Target, a nucleotide pyrophosphohydrolase from Flavobacteriales: MDKKKILQLILEERQKQDEKWGEQNHNIYKWLAILGEEVGEVNKAVLEDNYKDVIDELVQIGAVTVAMIESLERNRK

Starting antibody Fv: VH: EVTLKESGPALVKPTQTLTLTCTFSGFDDDTDAVKDGWIRQPPGKALEWLANIDQEDDKFYNPSLKNRLTISKDTSKNQVVLTMTNMDPVDTATYYCARSSVVEGSVWGQGTMVTVSS VL: DIQMTQSPSSLSASVGDRVTITCLASEDIFTRLAWYQQKPGKAPKLLIYAADDLGSGVPSRFSGSGSGTDYTLTISSLQPEDFATYYCQQDHKTPLTFGGGTKVEIK

The site was a largely helical, highly charged surface. Lysines K4, K5, K16, K20 and K52 shared it with acidic E12, E13, E19 and D56, while Q8, L9, L11 and Q15 offered uncharged surfaces. Binder residues carry a VH or VL prefix, unprefixed residues belong to the target, and numbering is sequential along each chain. All structures and binding outcomes were model predictions, and experiments might show otherwise.

## Candidate 1

Logged VH D54->G and VL D53->Y. Predicted affinity: far worse than the start, which remained the current lead. VH D54 in CDR-H2 had formed a salt bridge with K16, and VL D53 in CDR-L2 with K4 and K5. Both edits removed a charge that complemented lysine, but the variant could not be placed reliably, and their effects were inseparable.

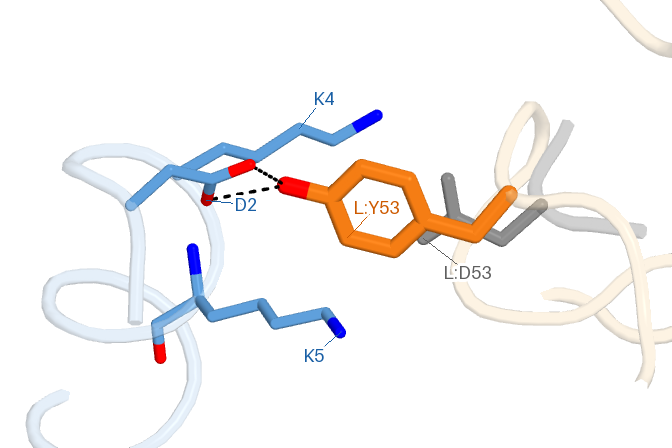
VL D53->Y near D2, K4 and K5, with the old side chain gray, the new one orange and target residues blue. Dashes in these pictures mark polar contacts in a single prediction; the text counts only contacts that most of the models share.

## Candidate 2

Following VL A50->D, predicted binding was greatly reduced. The backbone of this CDR-L2 alanine had hydrogen-bonded to K4, and no dependable complex emerged with aspartate. Despite the nearby lysines, the position may have lacked room for a larger, charged group.

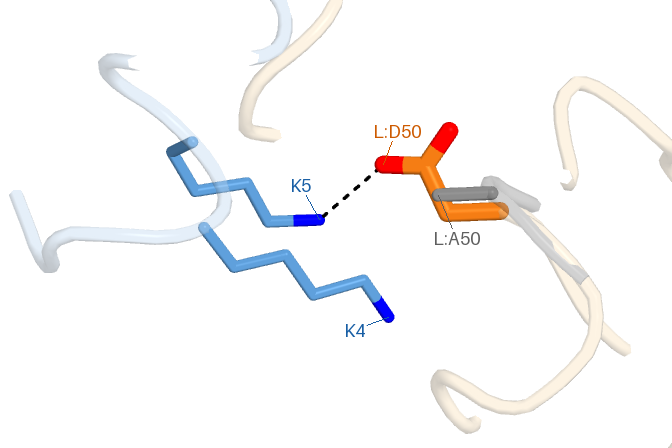
VL A50->D beside K4 and K5.

## Candidate 3

Within CDR-L3, the VL H92->Y change increased predicted affinity. Histidine had only grazed L11, Q15 and E19. Tyrosine packed against L11 and Q15 and hydrogen-bonded to Q15, suggesting that its larger ring and hydroxyl suited this partly nonpolar patch. Although VH D32 lost its salt bridge with K52, this became the current lead.

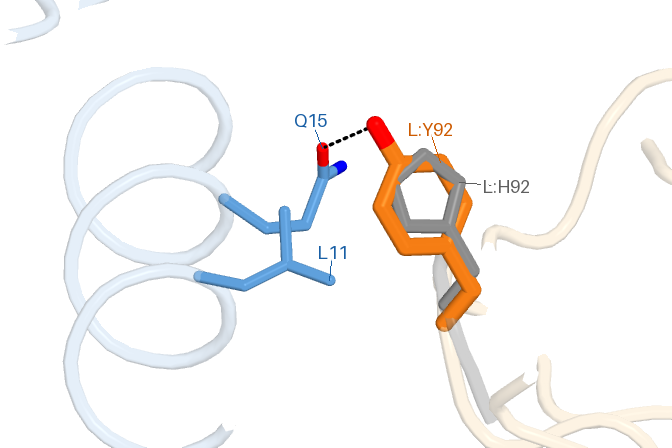
VL H92->Y beside L11 and Q15.

## Candidate 4

VH Q55->W within CDR-H2 had a roughly neutral influence on modelled binding. Glutamine had brushed K52, whereas tryptophan rested against E12. VH K35 stopped packing there, so one contact may simply have replaced another. The edit was not kept.

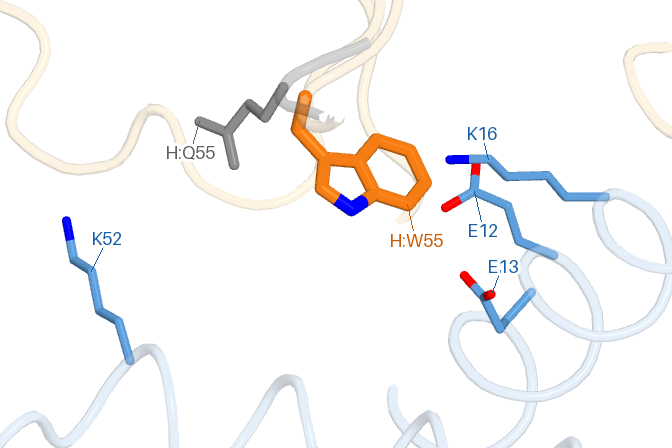
VH Q55->W with E12, E13, K16 and K52.

## Candidate 5

The mutant with VH D58->Q and VL Y49->V was expected to bind far less avidly than the current lead. VH D58 in CDR-H2 had lain against K16 and K20, forming salt bridges with both, and the framework residue VL Y49 had packed against K5. A charge and an aromatic ring were removed together, and with no trustworthy pose, neither could be singled out.

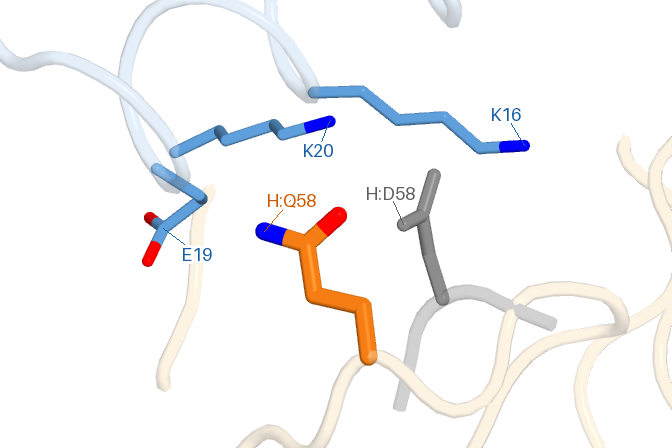
VH D58->Q near K16, E19 and K20.

## Candidate 6

For predicted binding, VH V102->E with VL A50->D was very harmful. VH V102 in CDR-H3 had nestled against Q8, L9 and E12, and the variant found no convincing placement. Glutamate might have been repelled by E12, but VL A50->D had already caused a large loss alone.

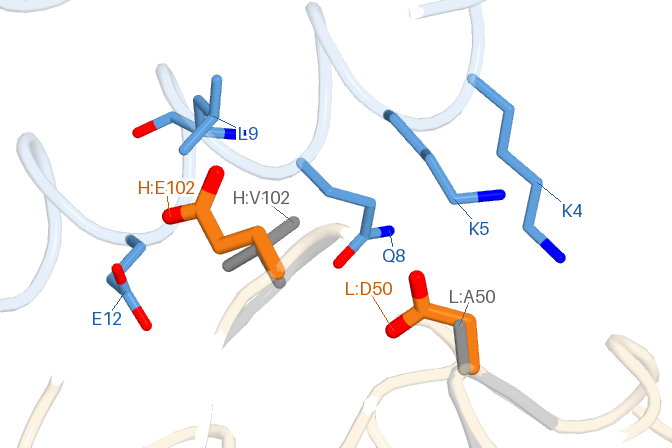
VH V102->E and VL A50->D laid onto the earlier design's pose, with K4, K5, Q8, L9 and E12.

## Candidate 7

Logged VH D54->M and VL Y92->F. Computed affinity: much worse. Methionine could not preserve the salt bridge with K16, and phenylalanine lacked the hydroxyl that probably bonded to Q15. The new contacts could not be established. This second setback involving VH D54 suggested that its charge mattered, though neither candidate isolated it.

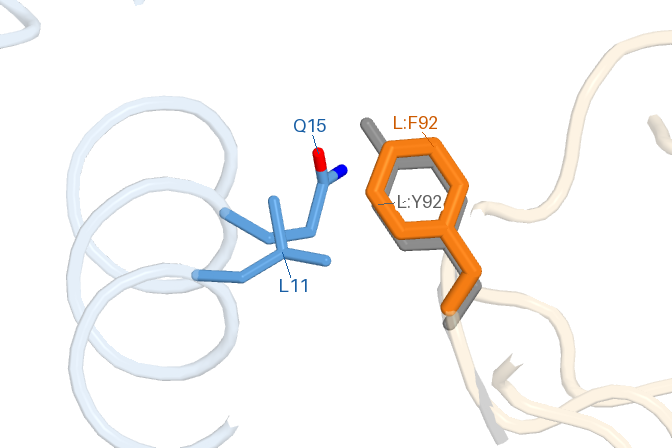
VL Y92->F beside L11 and Q15.

## Candidate 8

Following VH A33->R and VL Y49->Q, predicted binding was enhanced. The CDR-H1 alanine had scarcely reached L9 and E12. Arginine packed against L9 and formed salt bridges with E13 and D56, a plausible fit for a long, positive side chain. VL Q49 gave up the tyrosine's contact with K5 and held no steady partner.

Elsewhere, VH V102 and the VH V103 backbone engaged K5, and VL R32 gained a hydrogen bond to the Q8 backbone. Contacts were lost between VH V102 and E12, the VL F30 backbone and Q8, and VL D53 and K4. Both edits entered the current lead, their separate contributions unknown.

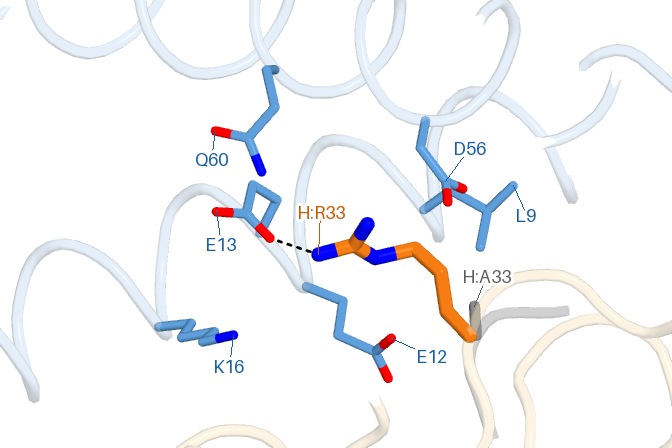
VH A33->R among L9, E12, E13, K16, D56 and Q60.

## Candidate 9

Within the binder, VH Q55->W and VL T31->E together increased predicted affinity. VH Q55 had no stable contact, while tryptophan packed against E12 and K16. In CDR-L1, glutamate lost the threonine's hydrogen bond to Q8 and only skimmed K4 and Q8. VH R33 also left L9.

Tryptophan alone had been neutral in an earlier lead, so the gain might have reflected its changed surroundings, the added negative charge near K4, or both. Both edits were carried forward.

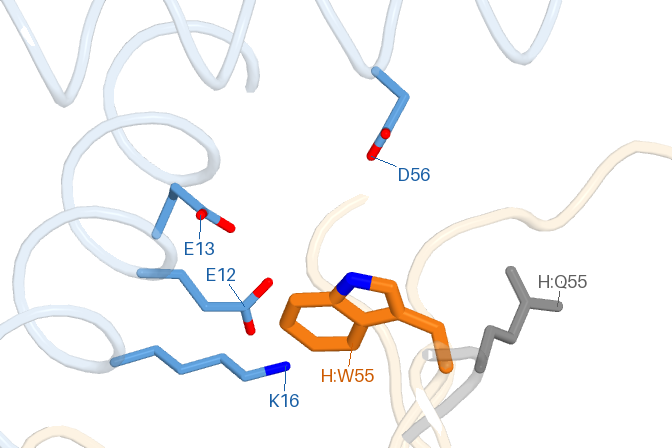
VH Q55->W with E12, E13, K16 and D56.

## Candidate 10

VH D58->Q and VL K93->R within the binding loops disfavored modelled binding. Glutamine still lay against K16 and K20 but lost both salt bridges. The CDR-L3 arginine, like the lysine before it, hardly met Q15 and E19. VH F60 gained packing with E19, and VH K35 lost it with E12. The missing negative charge seemed the likeliest cause.

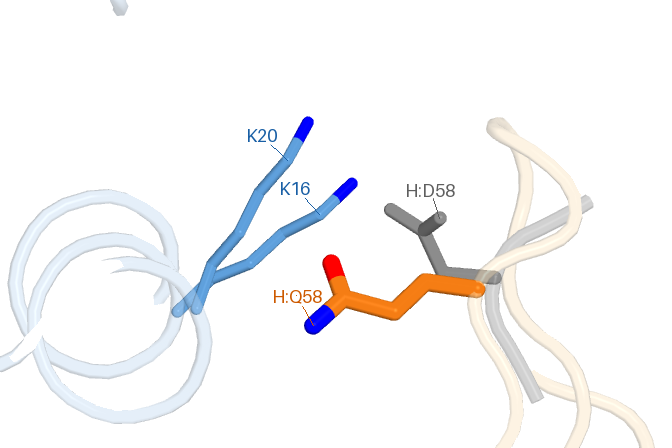
VH D58->Q beside K16 and K20.

## Candidate 11

The mutant with VH R33->K and VH D54->Y was expected to bind less avidly than the current lead. Lysine kept the salt bridge with D56 but lost E13 and the packing against V59. Tyrosine exchanged a salt bridge with K16 for packing against E12 and K16, apparently displacing VH W55 from both. VL D91 also came near the like-charged E12. Either edit could have contributed.

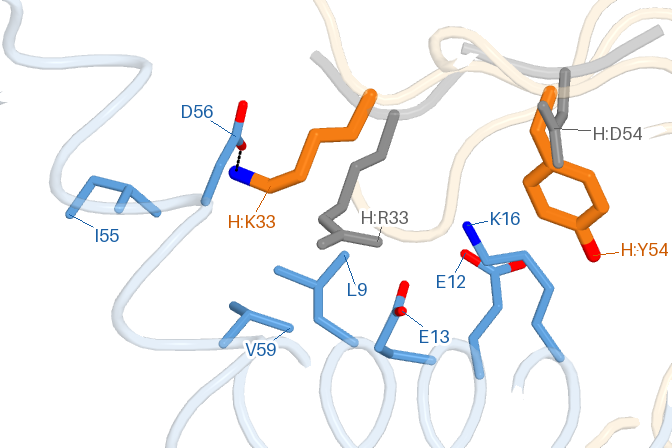
VH R33->K and VH D54->Y with E12, E13, K16, D56 and V59.

## Candidate 12

For predicted binding, VH V102->I with VL R32->N was harmful. Isoleucine retained the valine's contacts with K5, Q8 and L9 and added E12. VL R32 in CDR-L1 had hydrogen-bonded to the side chain and backbone of Q8, packed against L11 and paired with E12. The shorter asparagine only grazed Q8 and L11, a loss that probably outweighed a new salt bridge between VH R33 and E12.

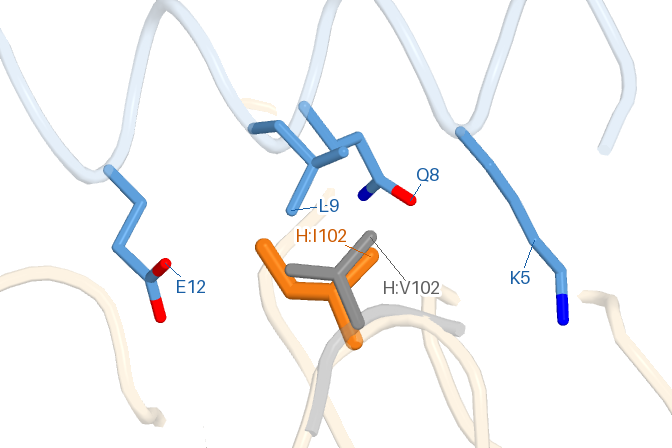
VH V102->I among K5, Q8, L9 and E12.

## Candidate 13

Logged VH D30->Y and VL R32->N. Predicted affinity: worsened. The CDR-H1 aspartate had been only marginally in touch with K52, and tyrosine found no lasting partner. Asparagine again gave up the bonds to Q8 and E12, which pointed toward the shared VL edit.

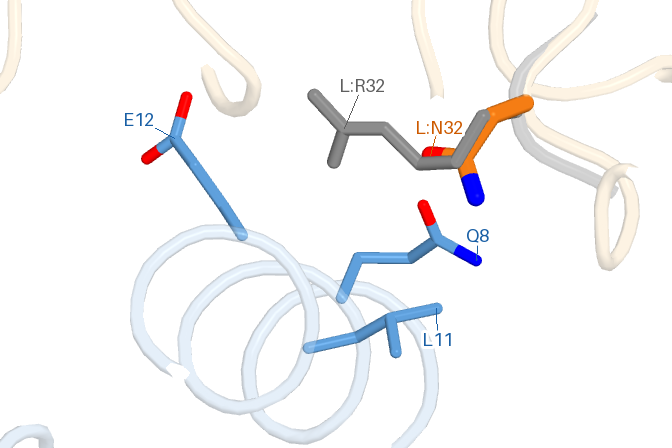
VL R32->N beside Q8, L11 and E12.

## Candidate 14

Following VH T31->I and VL R32->M, computed binding was reduced. Isoleucine in CDR-H1 lost the threonine's faint contact with K52. Methionine packed against Q8 and L11 without the arginine's hydrogen bonds or salt bridge. Packing shifted elsewhere, including a new contact between VH V103 and L9, but apparently did not compensate.

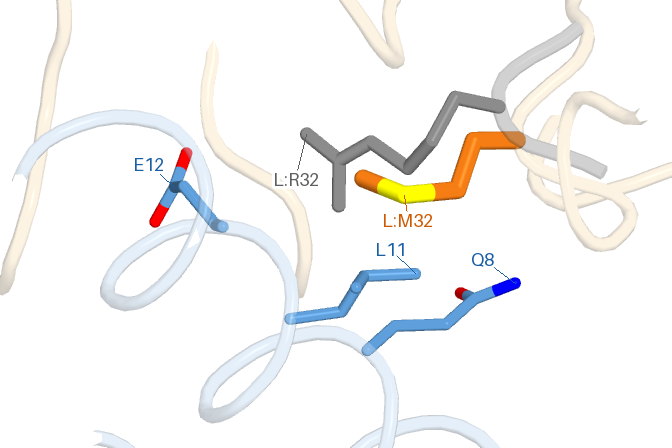
VL R32->M beside Q8, L11 and E12.

## Candidate 15

Within CDR-H1, the VH D29->N change left predicted affinity about the same. A backbone hydrogen bond to K52 faded to a glancing contact, while VH R33 gained a hydrogen bond to the D56 backbone. The two may have offset each other, and the current lead stood.

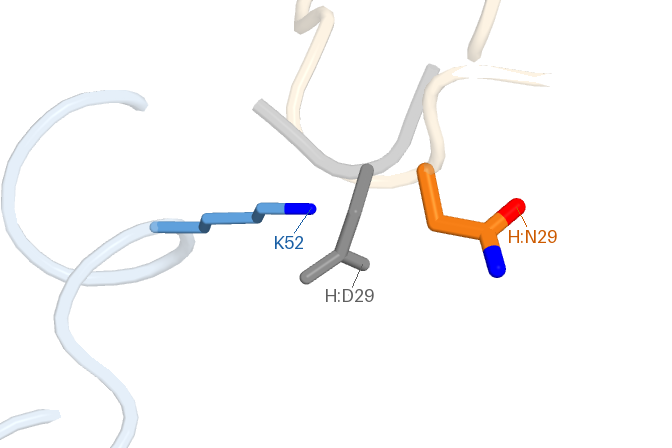
VH D29->N near K52.

## Candidate 16

VL R32->L within CDR-L1 disfavored predicted binding. Leucine rested against Q8 and L11 but lost the hydrogen bonds to Q8 and the salt bridge with E12. VH R33 picked up E12, and VH E56 approached the like-charged D56. This lone edit isolated the cost of replacing the arginine and suggested that nonpolar bulk could not stand in for its charged, hydrogen-bonding tip.

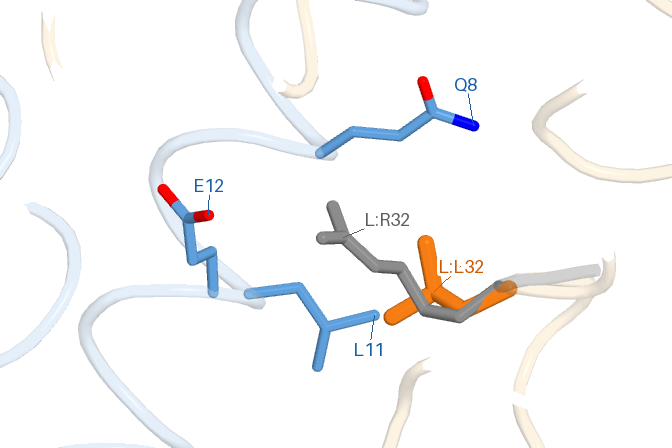
VL R32->L beside Q8, L11 and E12.

## Final design

Candidate 9 was the best overall. It carried VH A33->R, VH Q55->W, VL T31->E, VL Y49->Q and VL H92->Y. Its predicted binding was far better than that of the start, and its interface was modelled with moderate confidence.

Final sequence: VH: EVTLKESGPALVKPTQTLTLTCTFSGFDDDTDRVKDGWIRQPPGKALEWLANIDWEDDKFYNPSLKNRLTISKDTSKNQVVLTMTNMDPVDTATYYCARSSVVEGSVWGQGTMVTVSS VL: DIQMTQSPSSLSASVGDRVTITCLASEDIFERLAWYQQKPGKAPKLLIQAADDLGSGVPSRFSGSGSGTDYTLTISSLQPEDFATYYCQQDYKTPLTFGGGTKVEIK

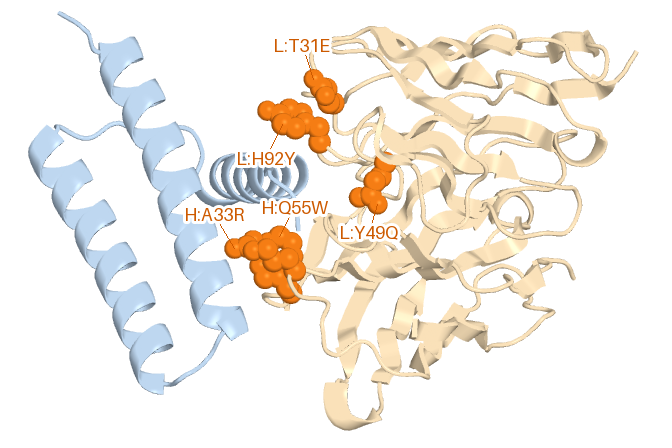
The whole final complex, with the target pale blue, the binder pale orange and side chains that differ from the start as orange spheres.

## What the predictions favored

The predictions favored matching charges patch by patch. The best-supported preference was arginine at VL 32, spanning Q8, L11 and E12. Arginine at VH 33 suited E13 and D56, while aspartates at VH 54 and VH 58 suited the K16 and K20 patch, although that evidence came from paired edits. VH K35, VL D52 and VL T94 held E12, K4 and E19, respectively, but were never varied.

Around these pairs, the models favored tyrosine at VL 92 against L11 and Q15, and retained a small residue at VL 50 and a nonpolar one at VH 102. Tryptophan at VH 55 fitted against E12 and K16, without a demonstrated benefit of its own. The changes to avoid were aspartate at VL 50, neutral replacements for VL R32 and, probably, removal of the CDR-H2 aspartates. At VL 32, VH 54 and VH 58, variants that offered packing without the salt bridge were all predicted to bind less well.